# Designing a nanobody against a cupin type-2 domain-containing protein

Target sequence: MNIGEYKQLASLIRDTDVYKVYDLTQLNQLNVSLTELHIHKSTSGHAHDAADEVYFFIDGVGTIEIDGEKFKVKPGDMITVPGGKFHKVYNEGDKDLNFWTVFEKYEGRGK

Starting nanobody (both chains are numbered sequentially): DVQLQASGGGSVQAGGSLRLSCVASQNLNIFYILGWYRQVPGSQRERVALILDTLTNYAGSVEGRFTISRDNAKNSIYLQMNNLKPEDSAVYYCRAEGDRKYWGQGTQVTVSS

Predicted complex (target, then binder):
């Protein structure tokens, strides 16, 4: 399944001046999300209870912050984030920062 | 429980090199962040270098001179310190973050001018 096919199957759960977020929720234990983070924007940042998350960066460059520590990210990078850790993604580049996430289902997703 | 054992400190002349080692009592794959901090008397511990998976982060004062690395087969992380300066003199601590934060015992680095 390519990104275009994914967007046809997934639900567009957020479409704001910050980002577009497409969720695929057909699995029992995991969510898959595609995020297109707009230029000079950042995610809101949270620590979710016990939800492990893996990031796969596709296109663009930026920074991921995990518990106050910042790491530059580029296409092809994979980052693990244990449940309960604060994390925030910043697009500091000159185009959308695109990334997949796979994460455990948790209460309150999509609010 | 987790224990971290740091070693490799010592005295060197300015411009010299040292390699610090830190051995964990557990497989490194249980930690999401590994790193080195340093402290001079009367100051807070300051970040020197971190590893998150394969990504690295360095304090600006050491970038280009220090290299952090890991060897999962030996449950070890390393800090290669090149072109050492007197201001690098400190007690160096390894750190691992997993279920909680773990610190090694310090190892003294002394750089003479």
């Amino acid at each position: 399944m390519n990104i275009g096919e994914y967007k046809q199957l997934a639900s567009l759960i957020r479409d704001t001046d910050v980002y577009k977020v497409y969720d695929l929720t057909q699995l029992n234990q995991l969510n898959v999300s595609l995020t297109e983070l707009h230029i000079h924007k950042s995610t809101s940042g949270h620590a979710h209870d016990a939800a492990d998350e893996v990031y796969f960066f596709i296109d663009g460059v930026g920074t991921i912050e995990i518990d106050g520590e910042k790491f530059k990210v580029k296409p092809g990078d994979m980052i693990t984030v244990p449940g309960g850790k604060f994390h925030k993604v910043y697009n500091e580049g000159d185009k959308d920062l695109n990334f997949w996430t796979v994460f455990e289902k948790y209460e309150g997703r999509g609010k | 429980d987790v224990q971290l054992q740091a070693s490799g400190g010592g005295s060197v002349q300015a411009g010299g090199s040292l390699r610090l080692s830190c051995v964990a009592s557990q497989n490194l794959n249980i930690f999401y962040i590994l790193g080195w901090y340093r402290q001079v008397p009367g100051s807070q511990r300051e970040r020197v270098a971190l590893i998150l998976d394969t990504l690295t982060n360095y304090a600006g004062s050491v970038e280009g001179r220090f290299t952090i690395s890991r060897d999962n087969a030996k449950n070890s992380i390393y800090l290669q310190m090149n072109n050492l300066k007197p201001e690098d003199s400190a007690v160096y601590y390894c750190r691992a973050e997993g279920d909680r934060k773990y610190w090694g015992q310090g190892t003294q680095v002394t750089v003479s001018s």

All structures and binding outcomes here are computed predictions, and none has been measured.

## CDR2 and its neighbouring loops

What do Leu50→Val, Leu55→Ser and Asn57→Gln do in the nanobody's CDR2? The starting design has no reliably modelled position on the target, so the old residues have no known partners.

Result: This candidate ranks worse than the start and is dropped. Its placement is also uncertain, so contacts cannot explain the decline.

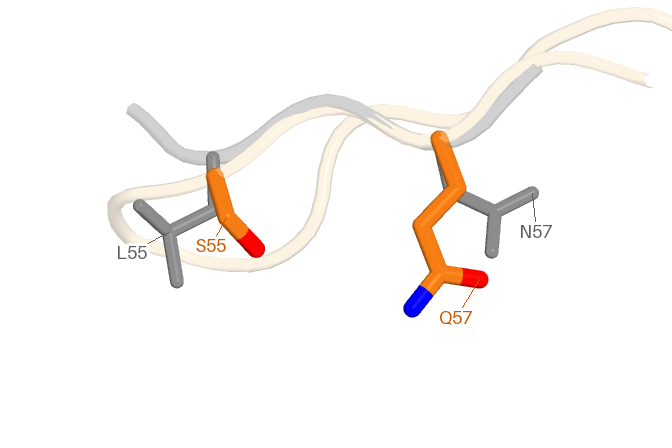
Leu55→Ser and Asn57→Gln, with the old binder laid onto the new pose; close-ups show old side chains in gray, new ones in orange and target residues in blue, though none is near enough here. Dashes in these pictures mark polar contacts in a single prediction; the description keeps to bonds found in a majority of the models.

How do Tyr32→Arg in CDR1 and Leu52→Gln in CDR2 fare? Neither old residue has established contacts.

Result: The pair comes out behind in the prediction and is discarded. No dependable pose emerges to show whether losing the ring or the aliphatic side chain matters.

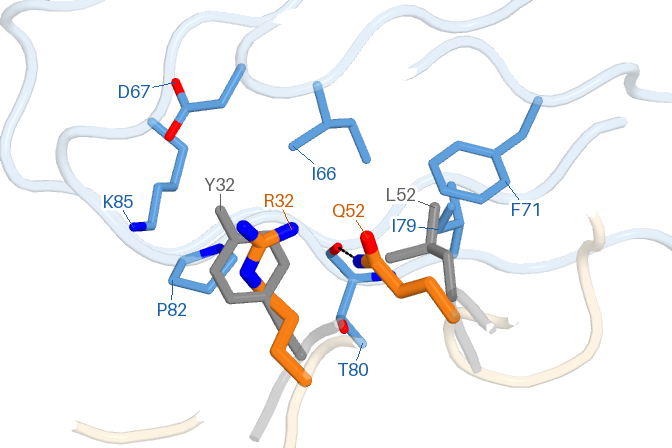
Leu52→Gln and Tyr32→Arg with target Ile66, Phe71, Ile79, Pro82 and Lys85.

What about Leu52→Tyr with Gly98→Arg in CDR3, again with no known partners to lose?

Result: Computed binding is about unchanged, so the start stays. A pose does appear: Tyr52 lies against target Ile66, Phe71, Ile79 and Thr80 and hydrogen-bonds to the Thr80 backbone, while Arg98 grazes target Lys85. A ring seems to suit this largely hydrophobic strand surface, though it brings no net gain here.

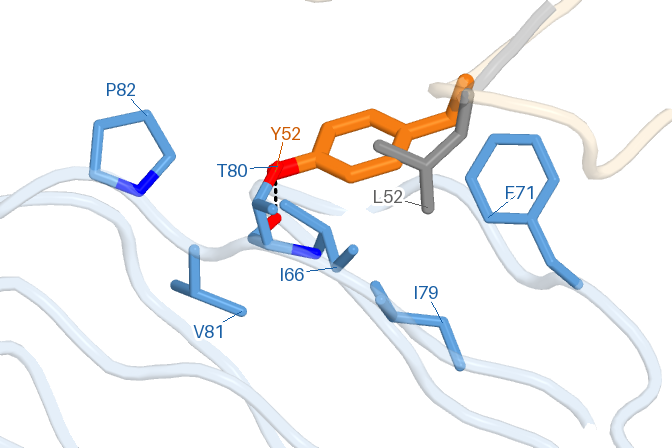
Leu52→Tyr with target Ile66, Phe71, Ile79 and Thr80.

What happens with Leu55→Gln alone, at a CDR2 position whose contacts are still undefined?

Result: The mutation is expected to hurt and is left out. Position 55 may prefer a nonpolar side chain, but there is no trustworthy pose to confirm this.

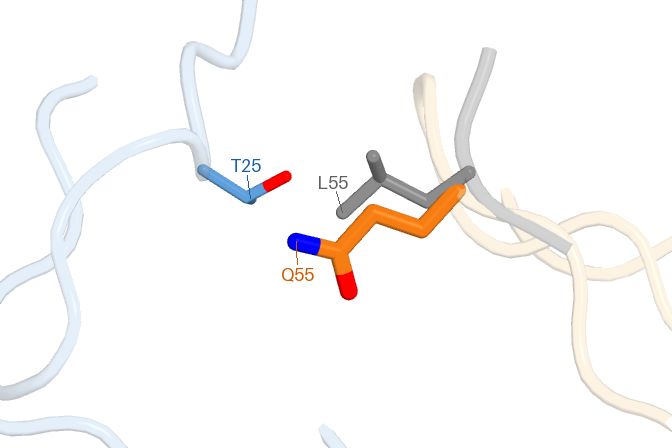
Leu55→Gln near target Thr25, with the old binder laid onto the new pose.

How does CDR2 respond to Leu50→Gly, Leu55→Phe and Asn57→Phe, none of which replaces a residue with known contacts?

Result: Computed binding goes down, and the start remains the best design so far. The pose is unresolved, so the cause is unclear, but simply adding rings to this loop is evidently not enough.

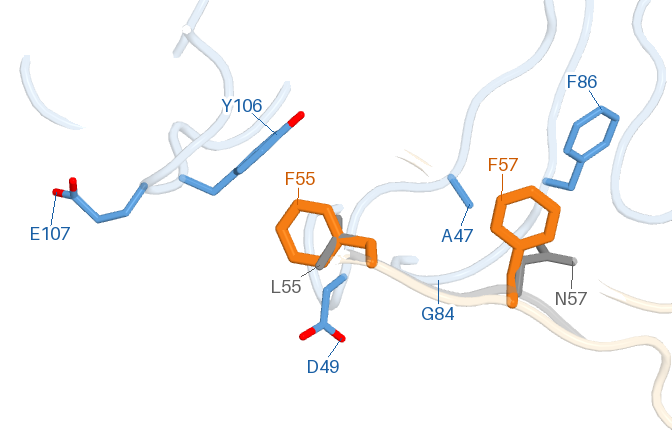
Leu55→Phe and Asn57→Phe near target Ala47, Phe86 and Tyr106, with the old binder laid onto the new pose.

What comes of Ile33→Met in CDR1 with Leu52→Phe and Thr54→His in CDR2, all at positions without assigned partners in the start?

Result: This candidate comes out ahead in the prediction, and all three mutations carry forward. Met33 and Phe52 both rest on target Ile66 and Phe71, Phe52 also reaches Ile79, and His54 brushes target Met78. Covering the hydrophobic patch probably drives the gain, although no single mutation can be credited.

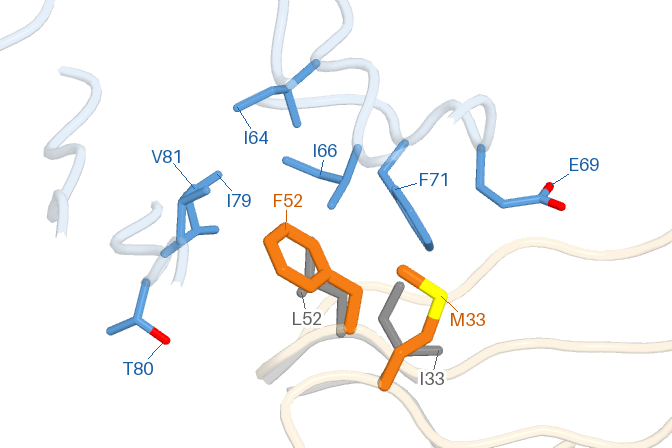
Leu52→Phe and Ile33→Met with target Ile66, Phe71 and Ile79.

## The strand contacts and the loop residues around them

Binder Asn57 now hydrogen-bonds to the backbone of target Lys70 and leans on Phe71. What does Asn57→Ile do?

Result: The candidate is predicted to bind far more weakly and is rejected. It no longer settles into a clear pose. Isoleucine's side chain cannot form hydrogen bonds, which suggests that the short amide helps anchor CDR2.

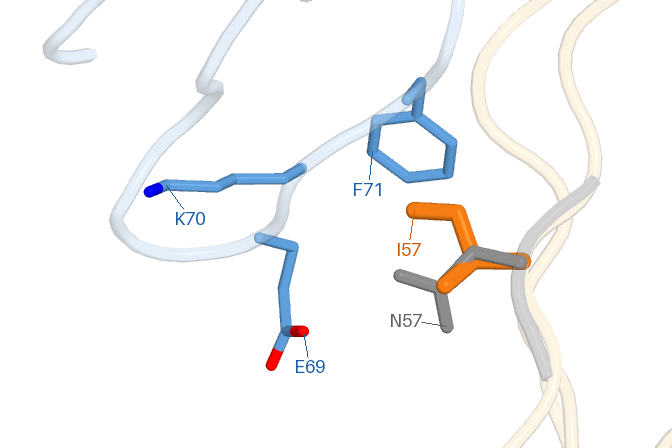
Asn57→Ile beside target Glu69, Lys70 and Phe71, with the variant laid onto the earlier pose.

Binder Gly98 only skims target Lys85. What does Gly98→Arg do by itself?

Result: The ranking hardly moves, so glycine stays. Arginine makes the same faint contact, and its long side chain apparently finds no useful partner.

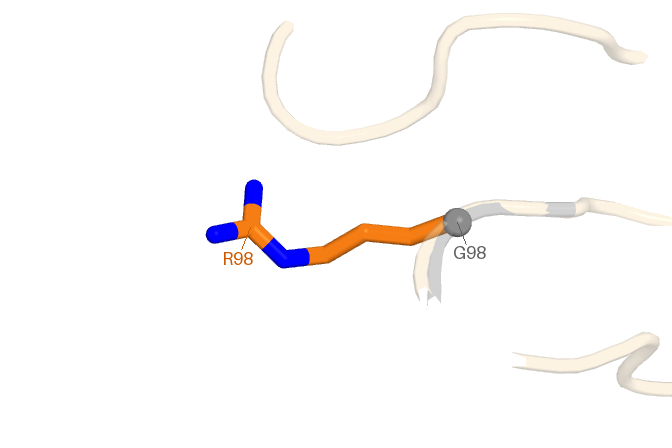
Gly98→Arg, with no target residue close enough to draw.

How do Leu28→Ile and Asp53→Asn compare with the best design so far? CDR1's Leu28 has no lasting target contact, while CDR2's Asp53 hydrogen-bonds to the backbone and side chain of target Thr80.

Result: Computed binding goes up, and both are kept. Ile28 remains uninvolved, while Asn53 preserves the hydrogen bonds and adds packing against target Ile79 and Thr80. A neutral amide may sit beside the hydrophobic patch more easily than a carboxylate, though the mutations are not tested separately.

Neighbours shift too. Binder Ile30, Phe31 and Phe52 gain contacts with target Thr80, Pro82 and Lys85 respectively, while binder Tyr32 leaves Pro82 and Lys85, and binder Glu97 loses its salt bridge to Lys85.

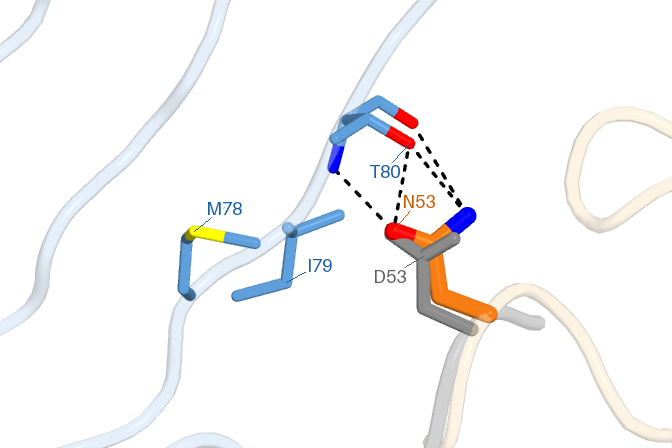
Asp53→Asn with target Met78, Ile79 and Thr80.

What follows from Phe31→Leu and Phe52→Met? CDR1's Phe31 touches target Thr80 and Pro82, and Phe52 covers target Ile66, Phe71, Ile79 and Lys85.

Result: This candidate ranks worse, so both phenylalanines stay. Leu31 makes no consistent contact, Met52 keeps the hydrophobic trio but misses Lys85, and binder Ile30 leaves Thr80. The Glu97 salt bridge returns, but apparently cannot offset the reduced packing.

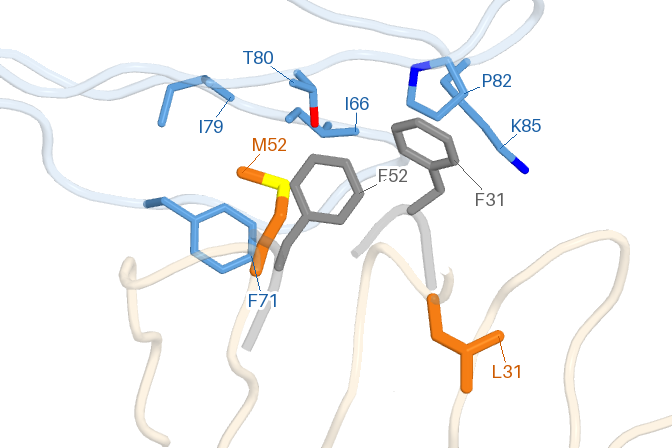
Phe52→Met and Phe31→Leu with target Ile66, Phe71, Ile79, Thr80, Pro82 and Lys85.

What about Asn29→Ser with Gly98→Arg? CDR1's Asn29 has no regular partner, and Gly98 just reaches target Lys85.

Result: The pair is expected to help and joins the best design so far. Ser29 stays out of contact, while Arg98 hydrogen-bonds to Lys85 through its own backbone. Binder Tyr32 regains Pro82 and Lys85, and Glu97 its salt bridge, as binder Ile30, Phe31 and Met33 lose contacts with target Thr80, Pro82 and Glu69 respectively. Since Gly98→Arg alone made no difference earlier, the gain may reflect the loops resettling in this combination.

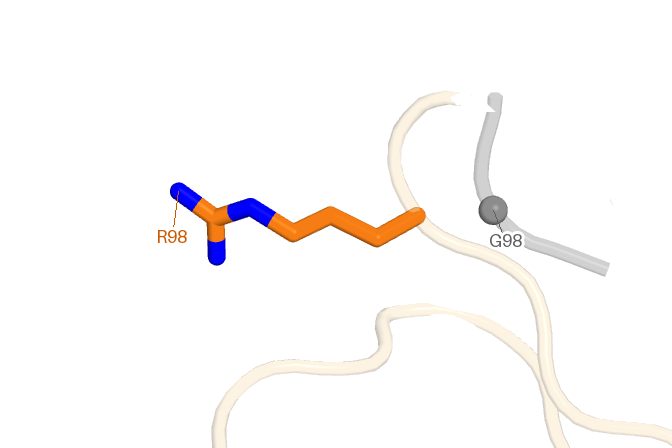
Gly98→Arg, with no target residue within drawing range.

## CDR3 and the central contacts

Does Asp99→Asn matter, given that this CDR3 aspartate has no persistent contact with the target?

Result: The prediction is essentially level, and Asp99 is retained. Asparagine finds no partner either, so the charge here seems unimportant.

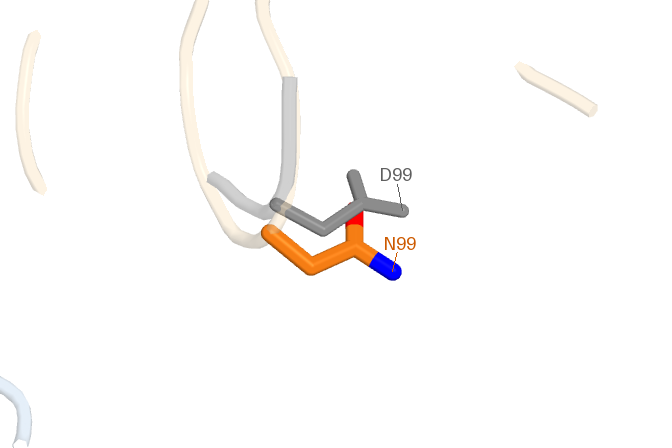
Asp99→Asn, with no target residue near enough to show.

What do Tyr32→Leu and Asn53→Asp do together? Binder Tyr32 spans target Ile66, Pro82 and Lys85, while Asn53 touches target Ile79 and hydrogen-bonds to Thr80.

Result: Computed binding falls sharply, and neither is adopted. Leu32 reaches only Pro82, and Asp53 keeps the hydrogen bonds but loses Ile79. Lost packing is the likely cause, though each mutation's share is unknown.

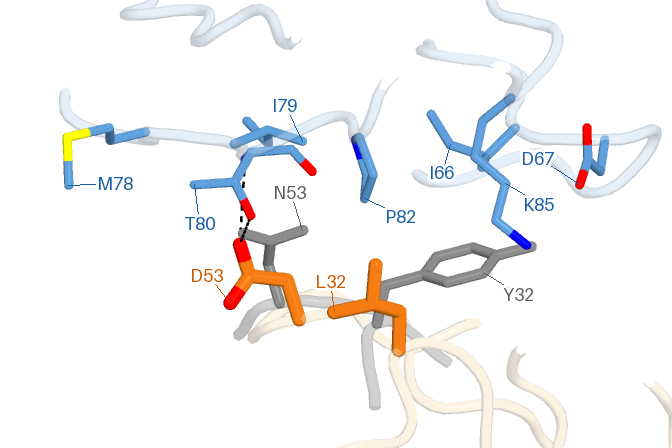
Tyr32→Leu and Asn53→Asp with target Ile66, Ile79, Thr80, Pro82 and Lys85.

CDR3's Glu97 forms a salt bridge with target Lys85 and also lies near the negatively charged target Asp67. How does Glu97→Thr fare?

Result: The candidate is predicted to bind more tightly and becomes the best design so far. Thr97 has no stable target contact. Relieving the repulsion from Asp67 plausibly outweighs losing the salt bridge.

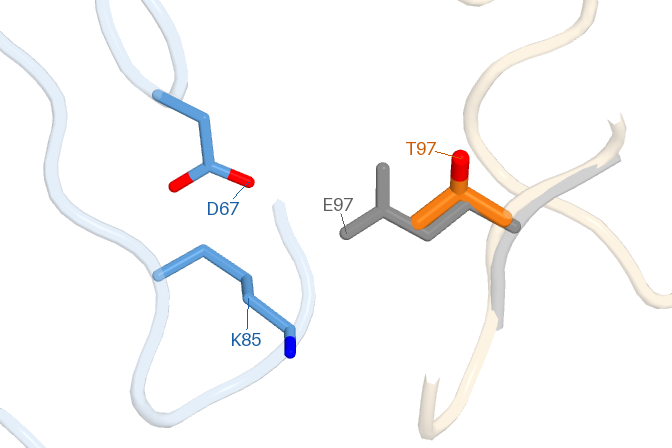
Glu97→Thr with target Asp67 and Lys85.

What is the effect of Leu50→Tyr and Asn53→Leu? Binder Leu50 sits against target Glu69 and Phe71, and Asn53 has its Ile79 contact and Thr80 hydrogen bonds.

Result: This candidate comes out far behind in the prediction and is set aside. Its pose becomes uncertain. Leucine lacks a polar group for Thr80 and tyrosine may crowd position 50, and either could be responsible.

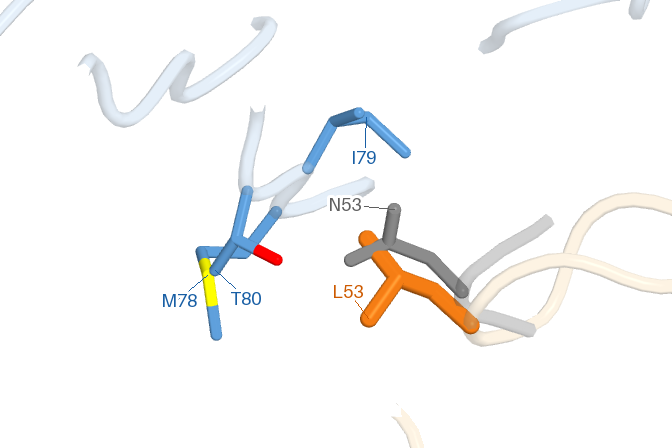
Asn53→Leu beside target Met78, Ile79 and Thr80, with the variant laid onto the earlier pose.

How do Met33→Leu, Asn53→Asp and Asn57→Asp perform? Binder Met33 contacts target Ile66 and Phe71, Asn53 engages Ile79 and Thr80, and Asn57 meets Phe71 and the Lys70 backbone.

Result: The candidate ranks far worse and is not kept. No convincing pose remains. The aspartates add negative charge beside a hydrophobic surface and cannot donate side-chain hydrogen bonds, and branched leucine may fit less well than methionine. These effects cannot be separated.

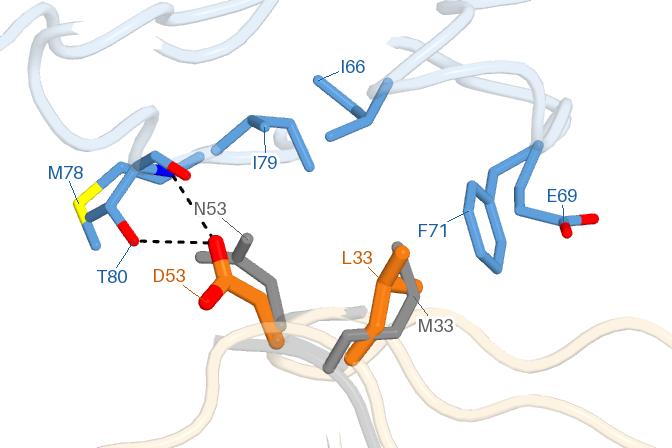
Asn53→Asp and Met33→Leu with target Ile66, Phe71, Ile79 and Thr80.

## What this target wants from a binder

The best design overall carries Leu28→Ile, Asn29→Ser, Ile33→Met, Leu52→Phe, Asp53→Asn, Thr54→His, Glu97→Thr and Gly98→Arg. It ranks far better than the start, and its interface is predicted with confidence.

Final sequence: DVQLQASGGGSVQAGGSLRLSCVASQNISIFYMLGWYRQVPGSQRERVALIFNHLTNYAGSVEGRFTISRDNAKNSIYLQMNNLKPEDSAVYYCRATRDRKYWGQGTQVTVSS

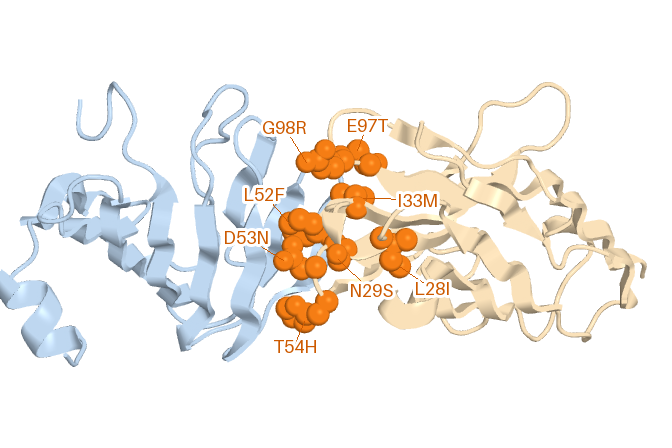
The final complex, with the target pale blue, the binder pale orange and side chains that differ from the start as orange spheres.

The predictions favor hydrophobic cover for target Ile66, Phe71 and Ile79, supplied by binder Met33, Leu50, Phe52 and Leu55. They also favor tyrosine at binder position 32, which spans target Ile66, Pro82 and Lys85 and hydrogen-bonds to Asp67.

Around that patch, they favor short neutral amides: binder Asn53 for target Thr80, and Asn57 for the target Lys70 backbone. Binder His54 hydrogen-bonds to target Asp77 and framework Arg47 forms a salt bridge with target Glu69, though neither is tested alone.

The clearest things to avoid, judging by single mutations, are isoleucine in place of Asn57 and an acidic residue at 97 near target Asp67, even one that makes a salt bridge. Glutamine at 55 also ranks worse in the starting design. Combined mutations further argue against giving up the rings at 31, 32 and 52, or replacing Asn53 with aspartate or leucine.